User: A lone cysteine sits among the strands at this site on an ester cyclase from Oceanospirillaceae.

The target is: MTEDNKKLVEQFIYHAWGKGRYHLVRQMIARDFLYHACQSMATNGIDVLIDEIDTLRKALGDFDLVIEDILGEGDRVISVMTLCGTFNKSVFGISPNQKAIGITCAITWQLQRGRVRHMNVMIDMANIQRQLAAA

The starting minibinder, of 82 residues, is: SDDDDEDRRLVKKFGRPGAEPIADFKALSDAEKRRVQRALLNEMIRLAQAVQDAKKAGDPEAVEKAQRALGIVKKMLSEYLN

Computed backbone of the complex, before any changes:
Amino acid sequence: MTEDNKKLVEQFIYHAWGKGRYHLVRQMIARDFLYHACQSMATNGIDVLIDEIDTLRKALGDFDLVIEDILGEGDRVISVMTLCGTFNKSVFGISPNQKAIGITCAITWQLQRGRVRHMNVMIDMANIQRQLAAA
Amino acid sequence: SDDDDEDRRLVKKFGRPGAEPIADFKALSDAEKRRVQRALLNEMIRLAQAVQDAKKAGDPEAVEKAQRALGIVKKMLSEYLN
Repeated sequence: MTEDNKKLVEQFIYHAWGKGRYHLVRQMIARDFLYHACQSMATNGIDVLIDEIDTLRKALGDFDLVIEDILGEGDRVISVMTLCGTFNKSVFGISPNQKAIGITCAITWQLQRGRVRHMNVMIDMANIQRQLAAA
Repeated sequence: SDDDDEDRRLVKKFGRPGAEPIADFKALSDAEKRRVQRALLNEMIRLAQAVQDAKKAGDPEAVEKAQRALGIVKKMLSEYLN
């Protein structure tokens, strides 16, 4: 159960951020799916999540990712990943600098019956600012 | 800096393929494992920049070398995932 949820989250991350296979991502969510971004107070659906992922994938040239950790308990999972690429287009309200950047992203997940029901995405904005200042 | 020196040391020890670094990693405390992962993530970013720099310089051998090194670091980060 928990191991299945961790595998589902890993698969979701690779389809969504890794490959941009959004049709598969849409098949992995519950009917009442909700998405929260820490930078926004808004509650959003799958279309907003996909648009934000696609924007980020296009903003980072030679886009890549590494999953750092996946921990699970019951119907909840926490994942941490680094998204990497050349920062070429505005994202998160931040102007690009055309240099390599790593963006640390933590996500809390709630799974229900083998589908993603809730996601809360947290971006390490302080780390982004430190990298830009050092550039 | 001392952090940059430690990053280089950890990349040398854990950023190479083989059974030895994997076994050494598994023997680390949770805090030490996190420090190794951070060093390798920093190295991944550095190598991504090296690829970009080599492309701008028009040096395809440097591009290939940097891309291969990046691939090894990514592989080891994957091996260290729980």

How do they meet?

Expert: The binder's third and fourth helices lie against the target's strands. All structures and binding changes here are computed predictions, not measurements. Each variant is built on, and compared with, the best design so far, called the reference.

User: In the binder's fourth helix, Leu81 rests against target Ile67, Glu68 and Asp69. Can the Leu81Lys variant out-bind the start?

Expert: Yes, by a wide predicted margin, and it becomes the reference. The binder shifts, and Lys81 touches target Tyr14, forms a salt bridge with Asp64 and hydrogen-bonds to the Leu65 backbone. Binder Arg34 also pairs with target Glu10. A polar tip probably suits this acidic surface better than leucine does.

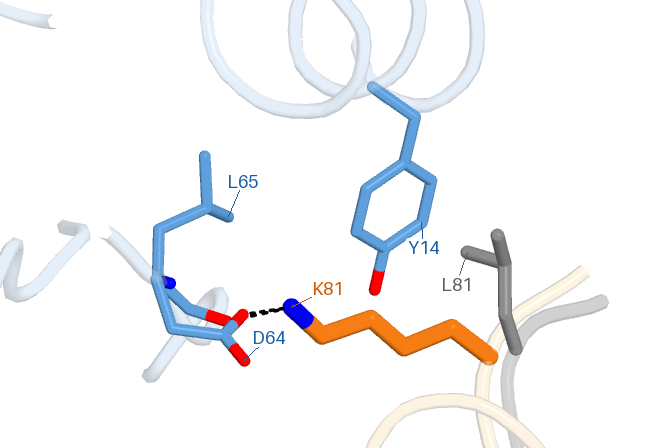
Leu81Lys with the old binder overlaid on the new pose, showing the old side chain in gray, the new in orange and target Tyr14, Asp64 and Leu65 in blue. Each close-up shows one of several predicted models, with close polar atoms joined by dashes; only those that persist from model to model count as bonds in the text.

User: Binder Arg38, in the third helix, only grazes target Val66 and Glu68. Would swapping in Arg38Leu be an upgrade?

Expert: No, a predicted downgrade. Leucine settles against both residues, while binder Gln52 loses target Gln98. Losing a positive charge near Glu68 may cost more than the added packing returns.

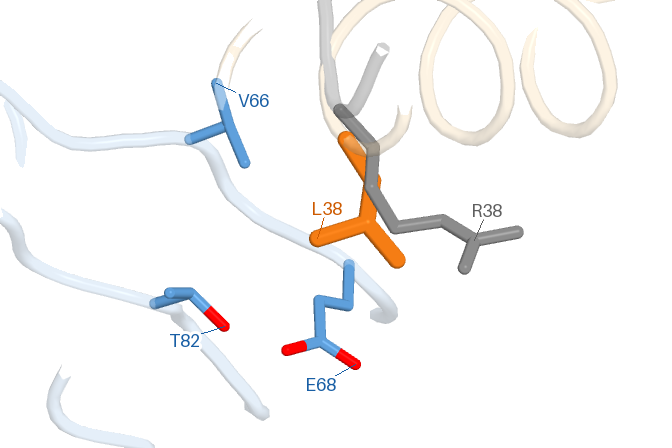
Arg38Leu beside target Val66, Glu68 and Thr82.

User: On that helix, binder Arg34 forms the salt bridge with target Glu10. Does Arg34Tyr give better affinity than the reference has?

Expert: No, far poorer predicted affinity. Tyrosine finds no stable partner, the pose shifts, and binder Leu41 leaves target Asp64 and Leu65. The charge pair probably helps hold the helix in place.

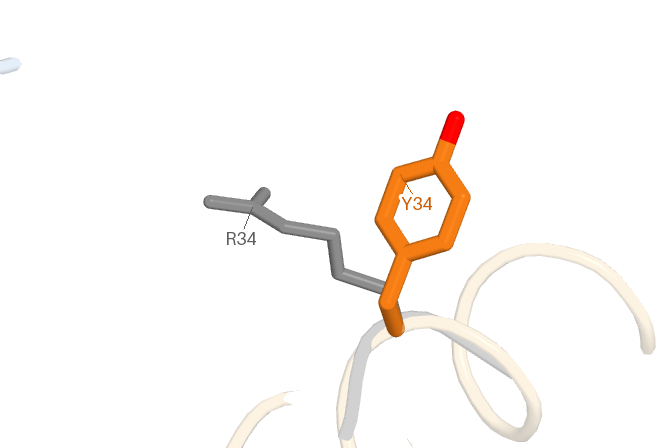
Arg34Tyr, with the old binder overlaid on the new pose.

User: Binder Arg38 skims target Val66 and Glu68, while Leu41, a turn along, nestles among Asp64, Leu65, Val66, Thr82 and Cys84. Characterise the effect of Arg38Met/Leu41Ile.

Expert: Unfavourable: modelled binding suffers. Met38 lies against target Val66 and Glu68, and Ile41 keeps leucine's partners except Asp64. Either the lost charge or isoleucine's branching near the backbone could be responsible.

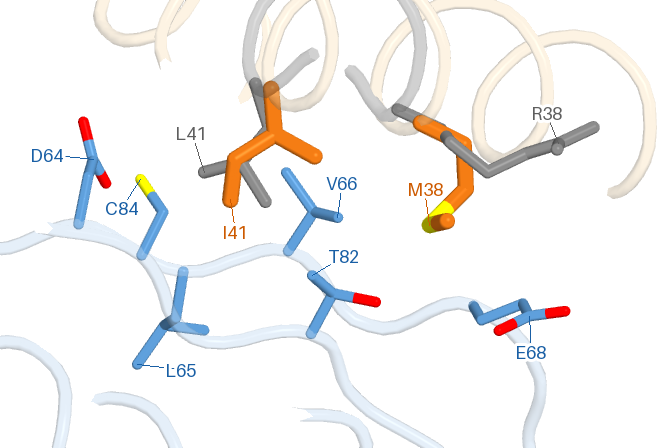
Arg38Met/Leu41Ile with target Asp64, Val66, Glu68 and Cys84.

User: Leu41Met/Lys55Ala changes that same binder leucine and a third-helix lysine with no lasting target contact. Should I worry about binding, or not?

Expert: Yes, binding is predicted to worsen greatly. Met41 lacks the contact with target Thr82, and Ala55 has no steady partner. Binder Met44 and Ile45 lose target Asp64 and Ala100 respectively, although Gln52 gains hydrogen bonds to the target backbone. Methionine may fit less snugly, but the edits cannot be separated.

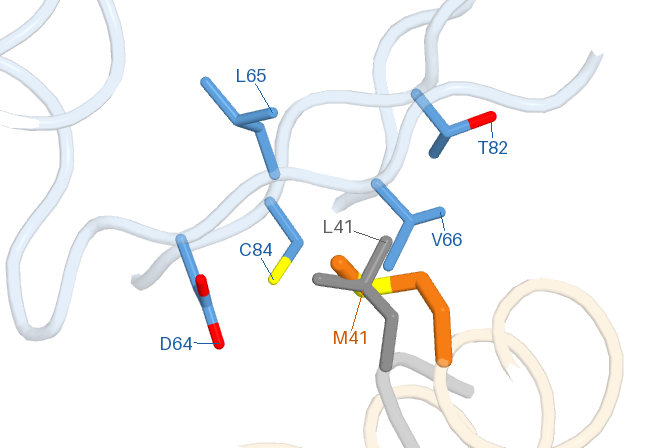
Leu41Met among target Asp64, Leu65, Val66, Thr82 and Cys84.

User: In the third helix, binder Ile45 touches target Cys84, Ala100 and Ile101, and binder Ala48 just reaches Thr86 and Ala100. Is binding better with Ile45Ser/Ala48Val?

Expert: No, it is predicted to be much worse. The binder cannot be placed reliably, so its new contacts are unknown. Putting a small polar serine over a hydrophobic patch is a plausible cause, though valine may contribute.

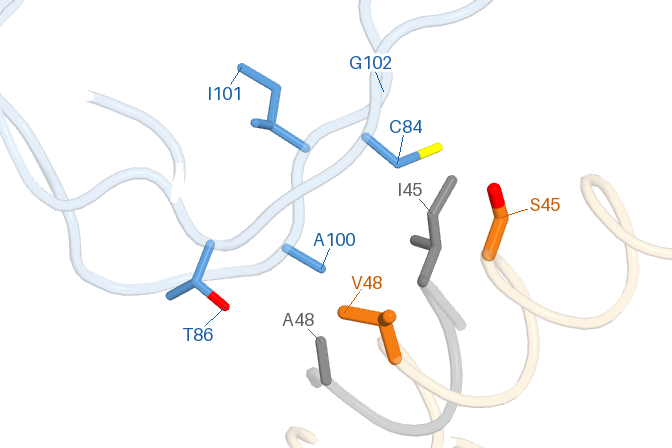
Ile45Ser/Ala48Val near target Cys84, Thr86, Ala100 and Ile101.

User: Further along, binder Gln52 leans on target Thr86 and Gln98. Can Gln52His out-bind the reference?

Expert: No, it falls far short in the prediction. Histidine keeps target Gln98 and trades Thr86 for Lys99. That modest change does not explain so large a drop.

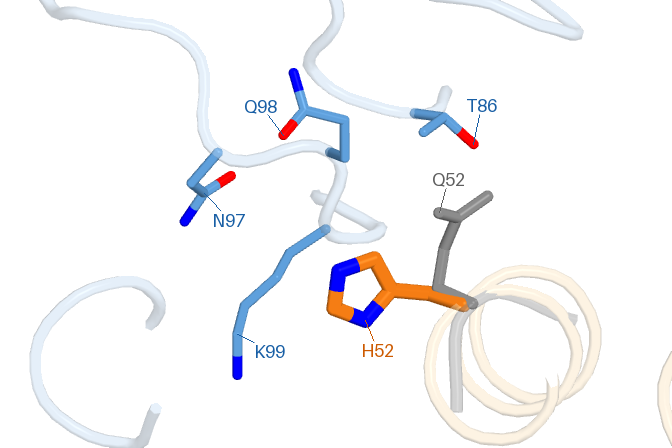
Gln52His beside target Thr86, Gln98 and Lys99.

User: Binder Lys74, in the fourth helix, has a salt bridge with target Asp62. Suppose someone swaps in Lys74Arg: is that an upgrade?

Expert: No, the prediction is more of a wash, so lysine stays. Arginine pairs with both target Asp62 and Asp64 and hydrogen-bonds to the Phe63 backbone, but binder Arg34 loses its bridge to Glu10. The gains and the loss may cancel.

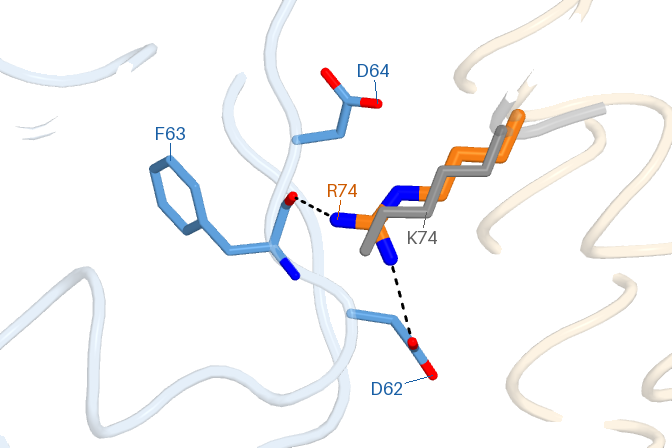
Lys74Arg with target Asp62, Phe63 and Asp64.

User: Binder Lys74 pairs with target Asp62, and binder Lys81 meets Tyr14, Asp64 and Leu65. Does Lys74Asp/Lys81Arg give better affinity?

Expert: No, computed affinity is far poorer, and no dependable pose emerges. Arginine preserves the charge at 81, so the likelier culprit is the new aspartate, which the target's aspartates would repel.

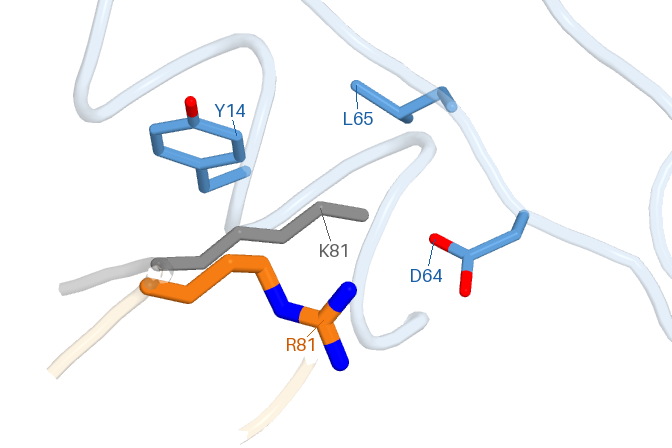
Lys81Arg overlaid on the earlier pose, near target Tyr14, Asp64 and Leu65.

User: Binder Ala48 makes only glancing contact with target Thr86 and Ala100. Does the binder bind better with Ala48Ile?

Expert: Yes, it is predicted to, and this becomes the reference, with Lys81 retained. Ile48 reaches target Asp62, Gly85, Thr86 and Ala100. Binder Gln49 picks up Ala100 as Ile45 releases it, and Gln52 loses target Gln98. The larger hydrophobic side chain probably fills space that alanine leaves empty.

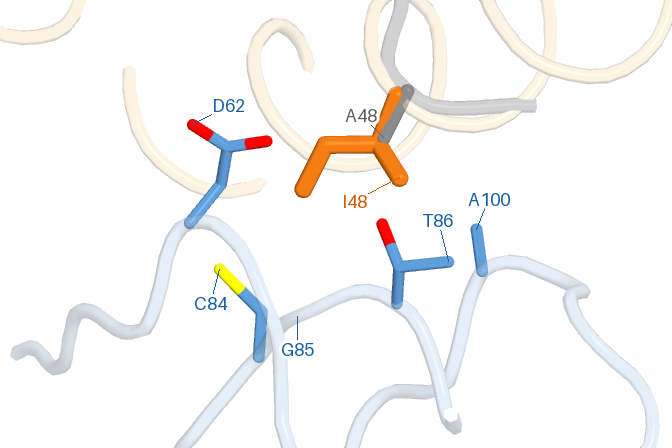
Ala48Ile among target Asp62, Gly85, Thr86 and Ala100.

User: Binder Leu41 still spans two target strands, from Asp64, Leu65 and Val66 across to Thr82 and Cys84. Is Leu41His something to welcome or to worry about?

Expert: To worry about: predicted binding drops sharply. The placement is too uncertain to read contacts from. A flat, polar ring probably fits poorly where leucine covers largely nonpolar surface.

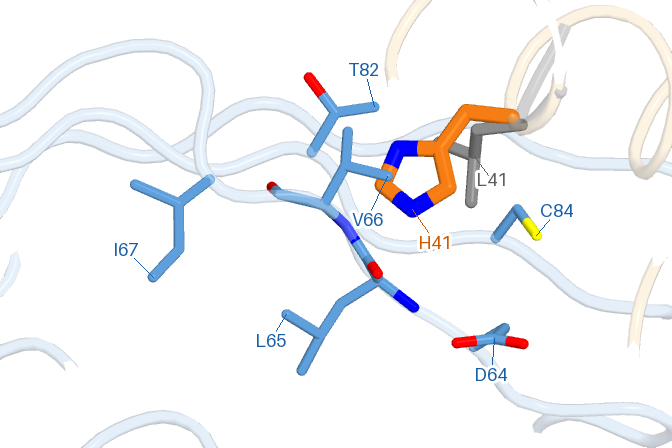
Leu41His overlaid on the earlier pose, with target Asp64, Val66, Thr82 and Cys84.

User: In this reference, binder Arg34 only brushes target Glu10 and the stretch from Ile67 to Ile70, and binder Ile45 sits on Cys84. Characterise the effect of Arg34Lys/Ile45Phe.

Expert: Strongly unfavourable for modelled binding. Lys34 grazes target Ile67 and Glu68, while Phe45 covers Cys84, Ala100, Ile101 and Gly102. Binder Met44 loses Cys84. The ring may crowd its neighbours, or lysine may stand in poorly for arginine. Either way, broader contact need not mean a better fit.

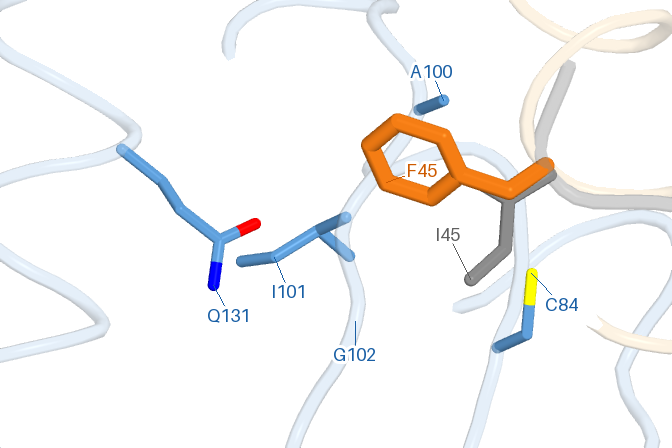
Ile45Phe against target Cys84, Ala100, Ile101 and Gly102.

User: Binder Met44, in the third helix, touches target Asp64 and Cys84, while binder Lys81 engages Tyr14, Asp64 and Leu65. Can Met44Ile/Lys81Gln out-bind the reference?

Expert: Yes, it is predicted to, and both edits join Ile48 in the new reference. Ile44 keeps target Asp64. Gln81 gives up the salt bridge but retains Tyr14 and the Leu65 backbone hydrogen bond, suggesting that charge is dispensable there. Binder Lys74 gains hydrogen bonds to the backbone of target Asp62 and Phe63, and binder Arg34 gains Ile67. Better seating may explain the improvement, which cannot be assigned to either edit alone.

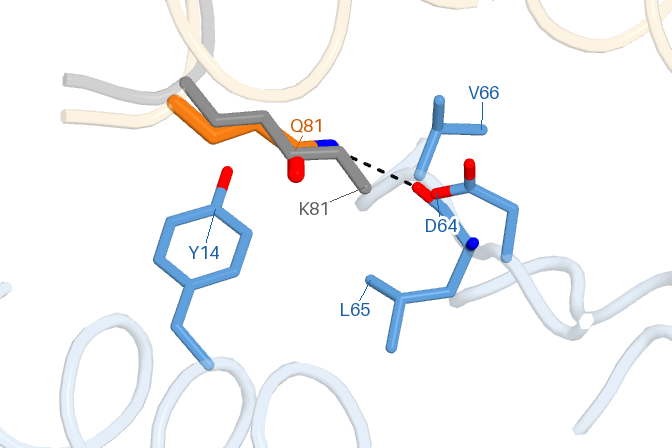
Lys81Gln with target Tyr14, Asp64, Leu65 and Val66.

User: Binder Gln37, in the third helix, lies against target Val66. Would swapping in Gln37Arg be an upgrade?

Expert: No, a large predicted downgrade. Arginine hardly reaches Val66, binder Arg34 loses target Glu10 and Ile67, and binder Leu41 loses Asp64. Another long, positive side chain one turn from Arg34 may push it out of position.

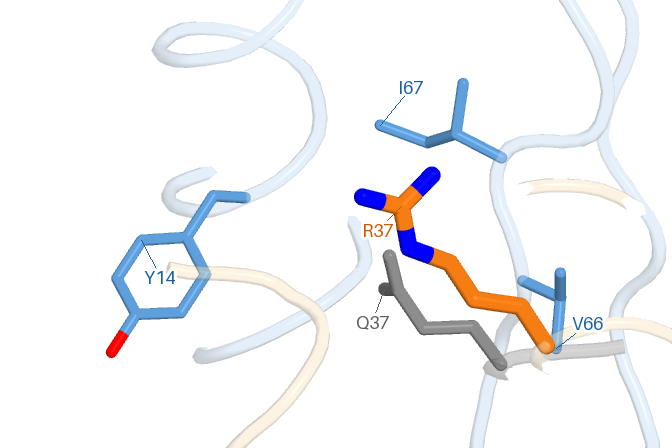
Gln37Arg near target Tyr14, Val66 and Ile67.

User: Binder Lys74 now pairs with target Asp64 and bonds to the backbone of Asp62 and Phe63. Does Lys74Tyr give better affinity?

Expert: No, expected affinity is much poorer. Tyrosine rests on target Asp64 and Val66 without those polar links. The binder shifts, and its Arg34 loses target Glu10 and Ile67. A flexible, positive side chain seems to suit this cluster of oxygen atoms better.

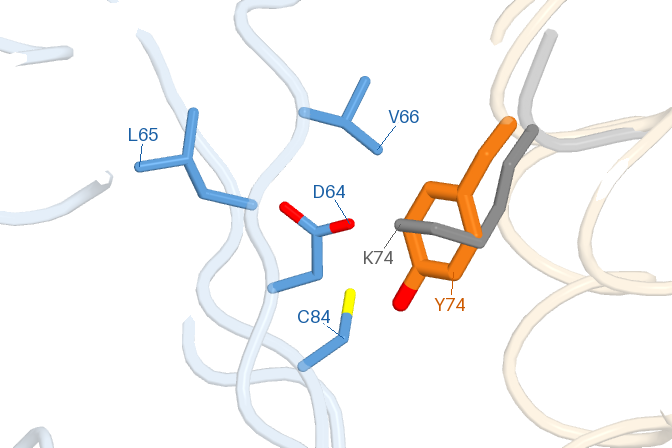
Lys74Tyr with the old binder overlaid on the new pose, near target Asp64, Leu65, Val66 and Cys84.

User: Binder Leu41 covers the patch around target Val66 and Cys84, and Gln49, on the same helix, touches target Ala100 and hydrogen-bonds to its backbone. Should Leu41Lys/Gln49Val be characterised as favourable, unfavourable or neutral?

Expert: Very unfavourable for predicted binding, with no trustworthy pose. Lysine would put a charge on the nonpolar patch, and valine's side chain cannot hydrogen-bond, so both edits may hurt.

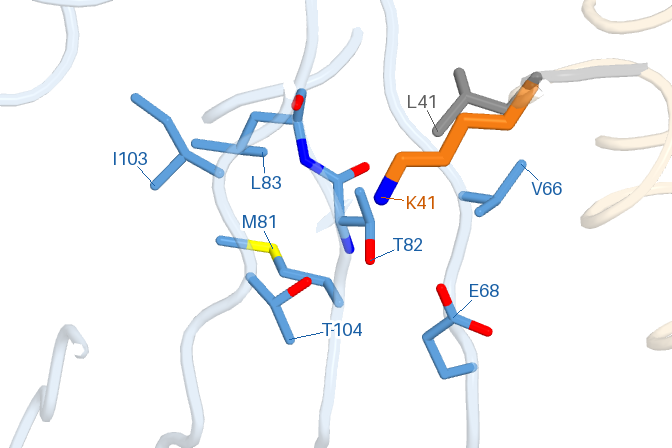
Leu41Lys overlaid on the earlier pose, near target Val66, Glu68 and Thr82.

User: Binder Arg34 pairs with target Glu10 and touches Ile67, while binder Ile44 meets Asp64. Should Arg34Asn/Ile44Tyr leave me hopeful or worried?

Expert: Worried: binding is predicted to weaken greatly. Asn34 holds no steady contact, though Tyr44 hydrogen-bonds to target Asp64 and touches Cys84. The pose shifts, and binder Leu41 loses Asp64 and Leu65. The resemblance to Arg34Tyr points to the missing arginine, but tyrosine's bulk may also matter.

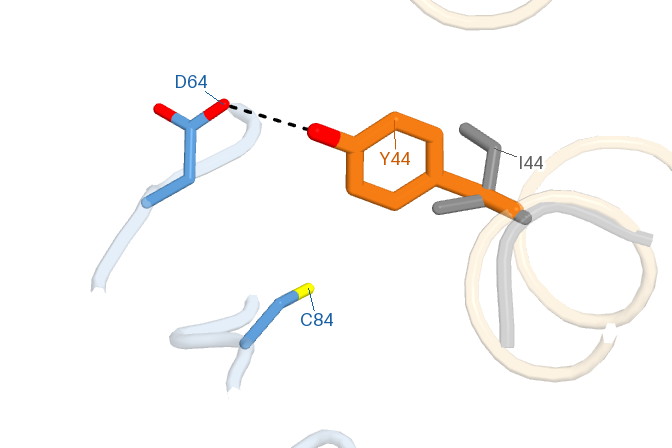
Ile44Tyr with the old binder overlaid on the new pose, beside target Asp64 and Cys84.

User: Binder Ile48 contacts target Asp62, Gly85, Thr86 and Ala100, and binder Lys74 links Asp62, Phe63 and Asp64. Is binding better with Ile48Leu/Lys74His?

Expert: No, it is predicted to be worse. Leu48 keeps only target Asp62 and Gly85. His74 touches and hydrogen-bonds to Asp64 but lacks the salt bridge and backbone bonds, and binder Leu70 loses Asp62. Reduced packing and weaker polar anchoring may both contribute.

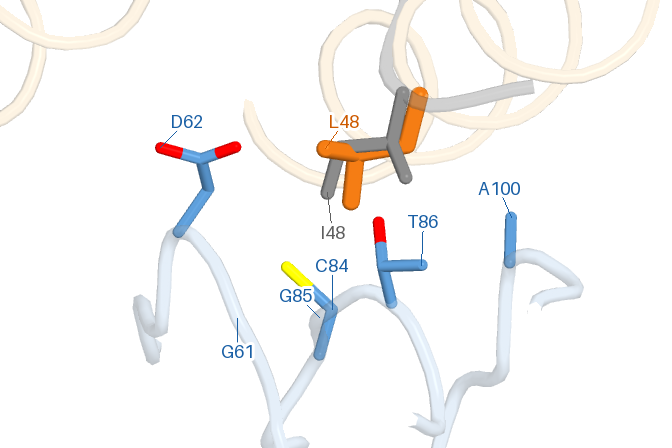
Ile48Leu among target Asp62, Gly85, Thr86 and Ala100.

User: Which design comes out best overall?

Expert: The one carrying Met44Ile/Ala48Ile/Leu81Gln, which is predicted to bind far better than the start.

Its sequence is: SDDDDEDRRLVKKFGRPGAEPIADFKALSDAEKRRVQRALLNEIIRLIQAVQDAKKAGDPEAVEKAQRALGIVKKMLSEYQN

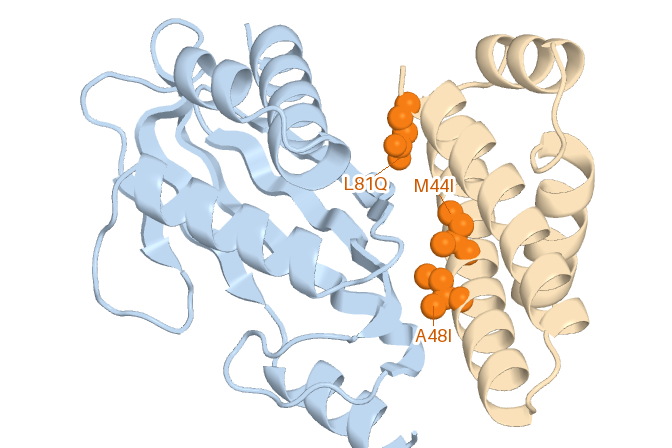
The final complex, with the target pale blue, the binder pale orange and the Met44Ile/Ala48Ile/Leu81Gln side chains as orange spheres.

User: What does this target want from a binder?

Expert: The predictions favour an aliphatic stripe along the binder's third helix: Leu41 over target Val66, Thr82 and Cys84, Ile45 on Cys84, and Ile48 filling the space by Gly85 and Thr86. Every variant replacing Leu41 fares worse, though only histidine is tried alone.

Around that stripe, they favour polar anchors. Binder Arg34 reaches target Glu10, and lysine or arginine at binder position 74 serves Asp62 and Asp64. Position 81 suits a long hydrogen-bond donor for the target's Leu65 backbone, either lysine or, alongside Ile44, glutamine. Binder Gln37, Arg38 and Gln52 each beat the single replacement tried on its own.

They disfavour tyrosine in place of the charged anchors and, on evidence largely from paired edits, polar side chains at 41 or 45 and an acid at 74. Added contact tends not to help when existing anchors are lost along the way.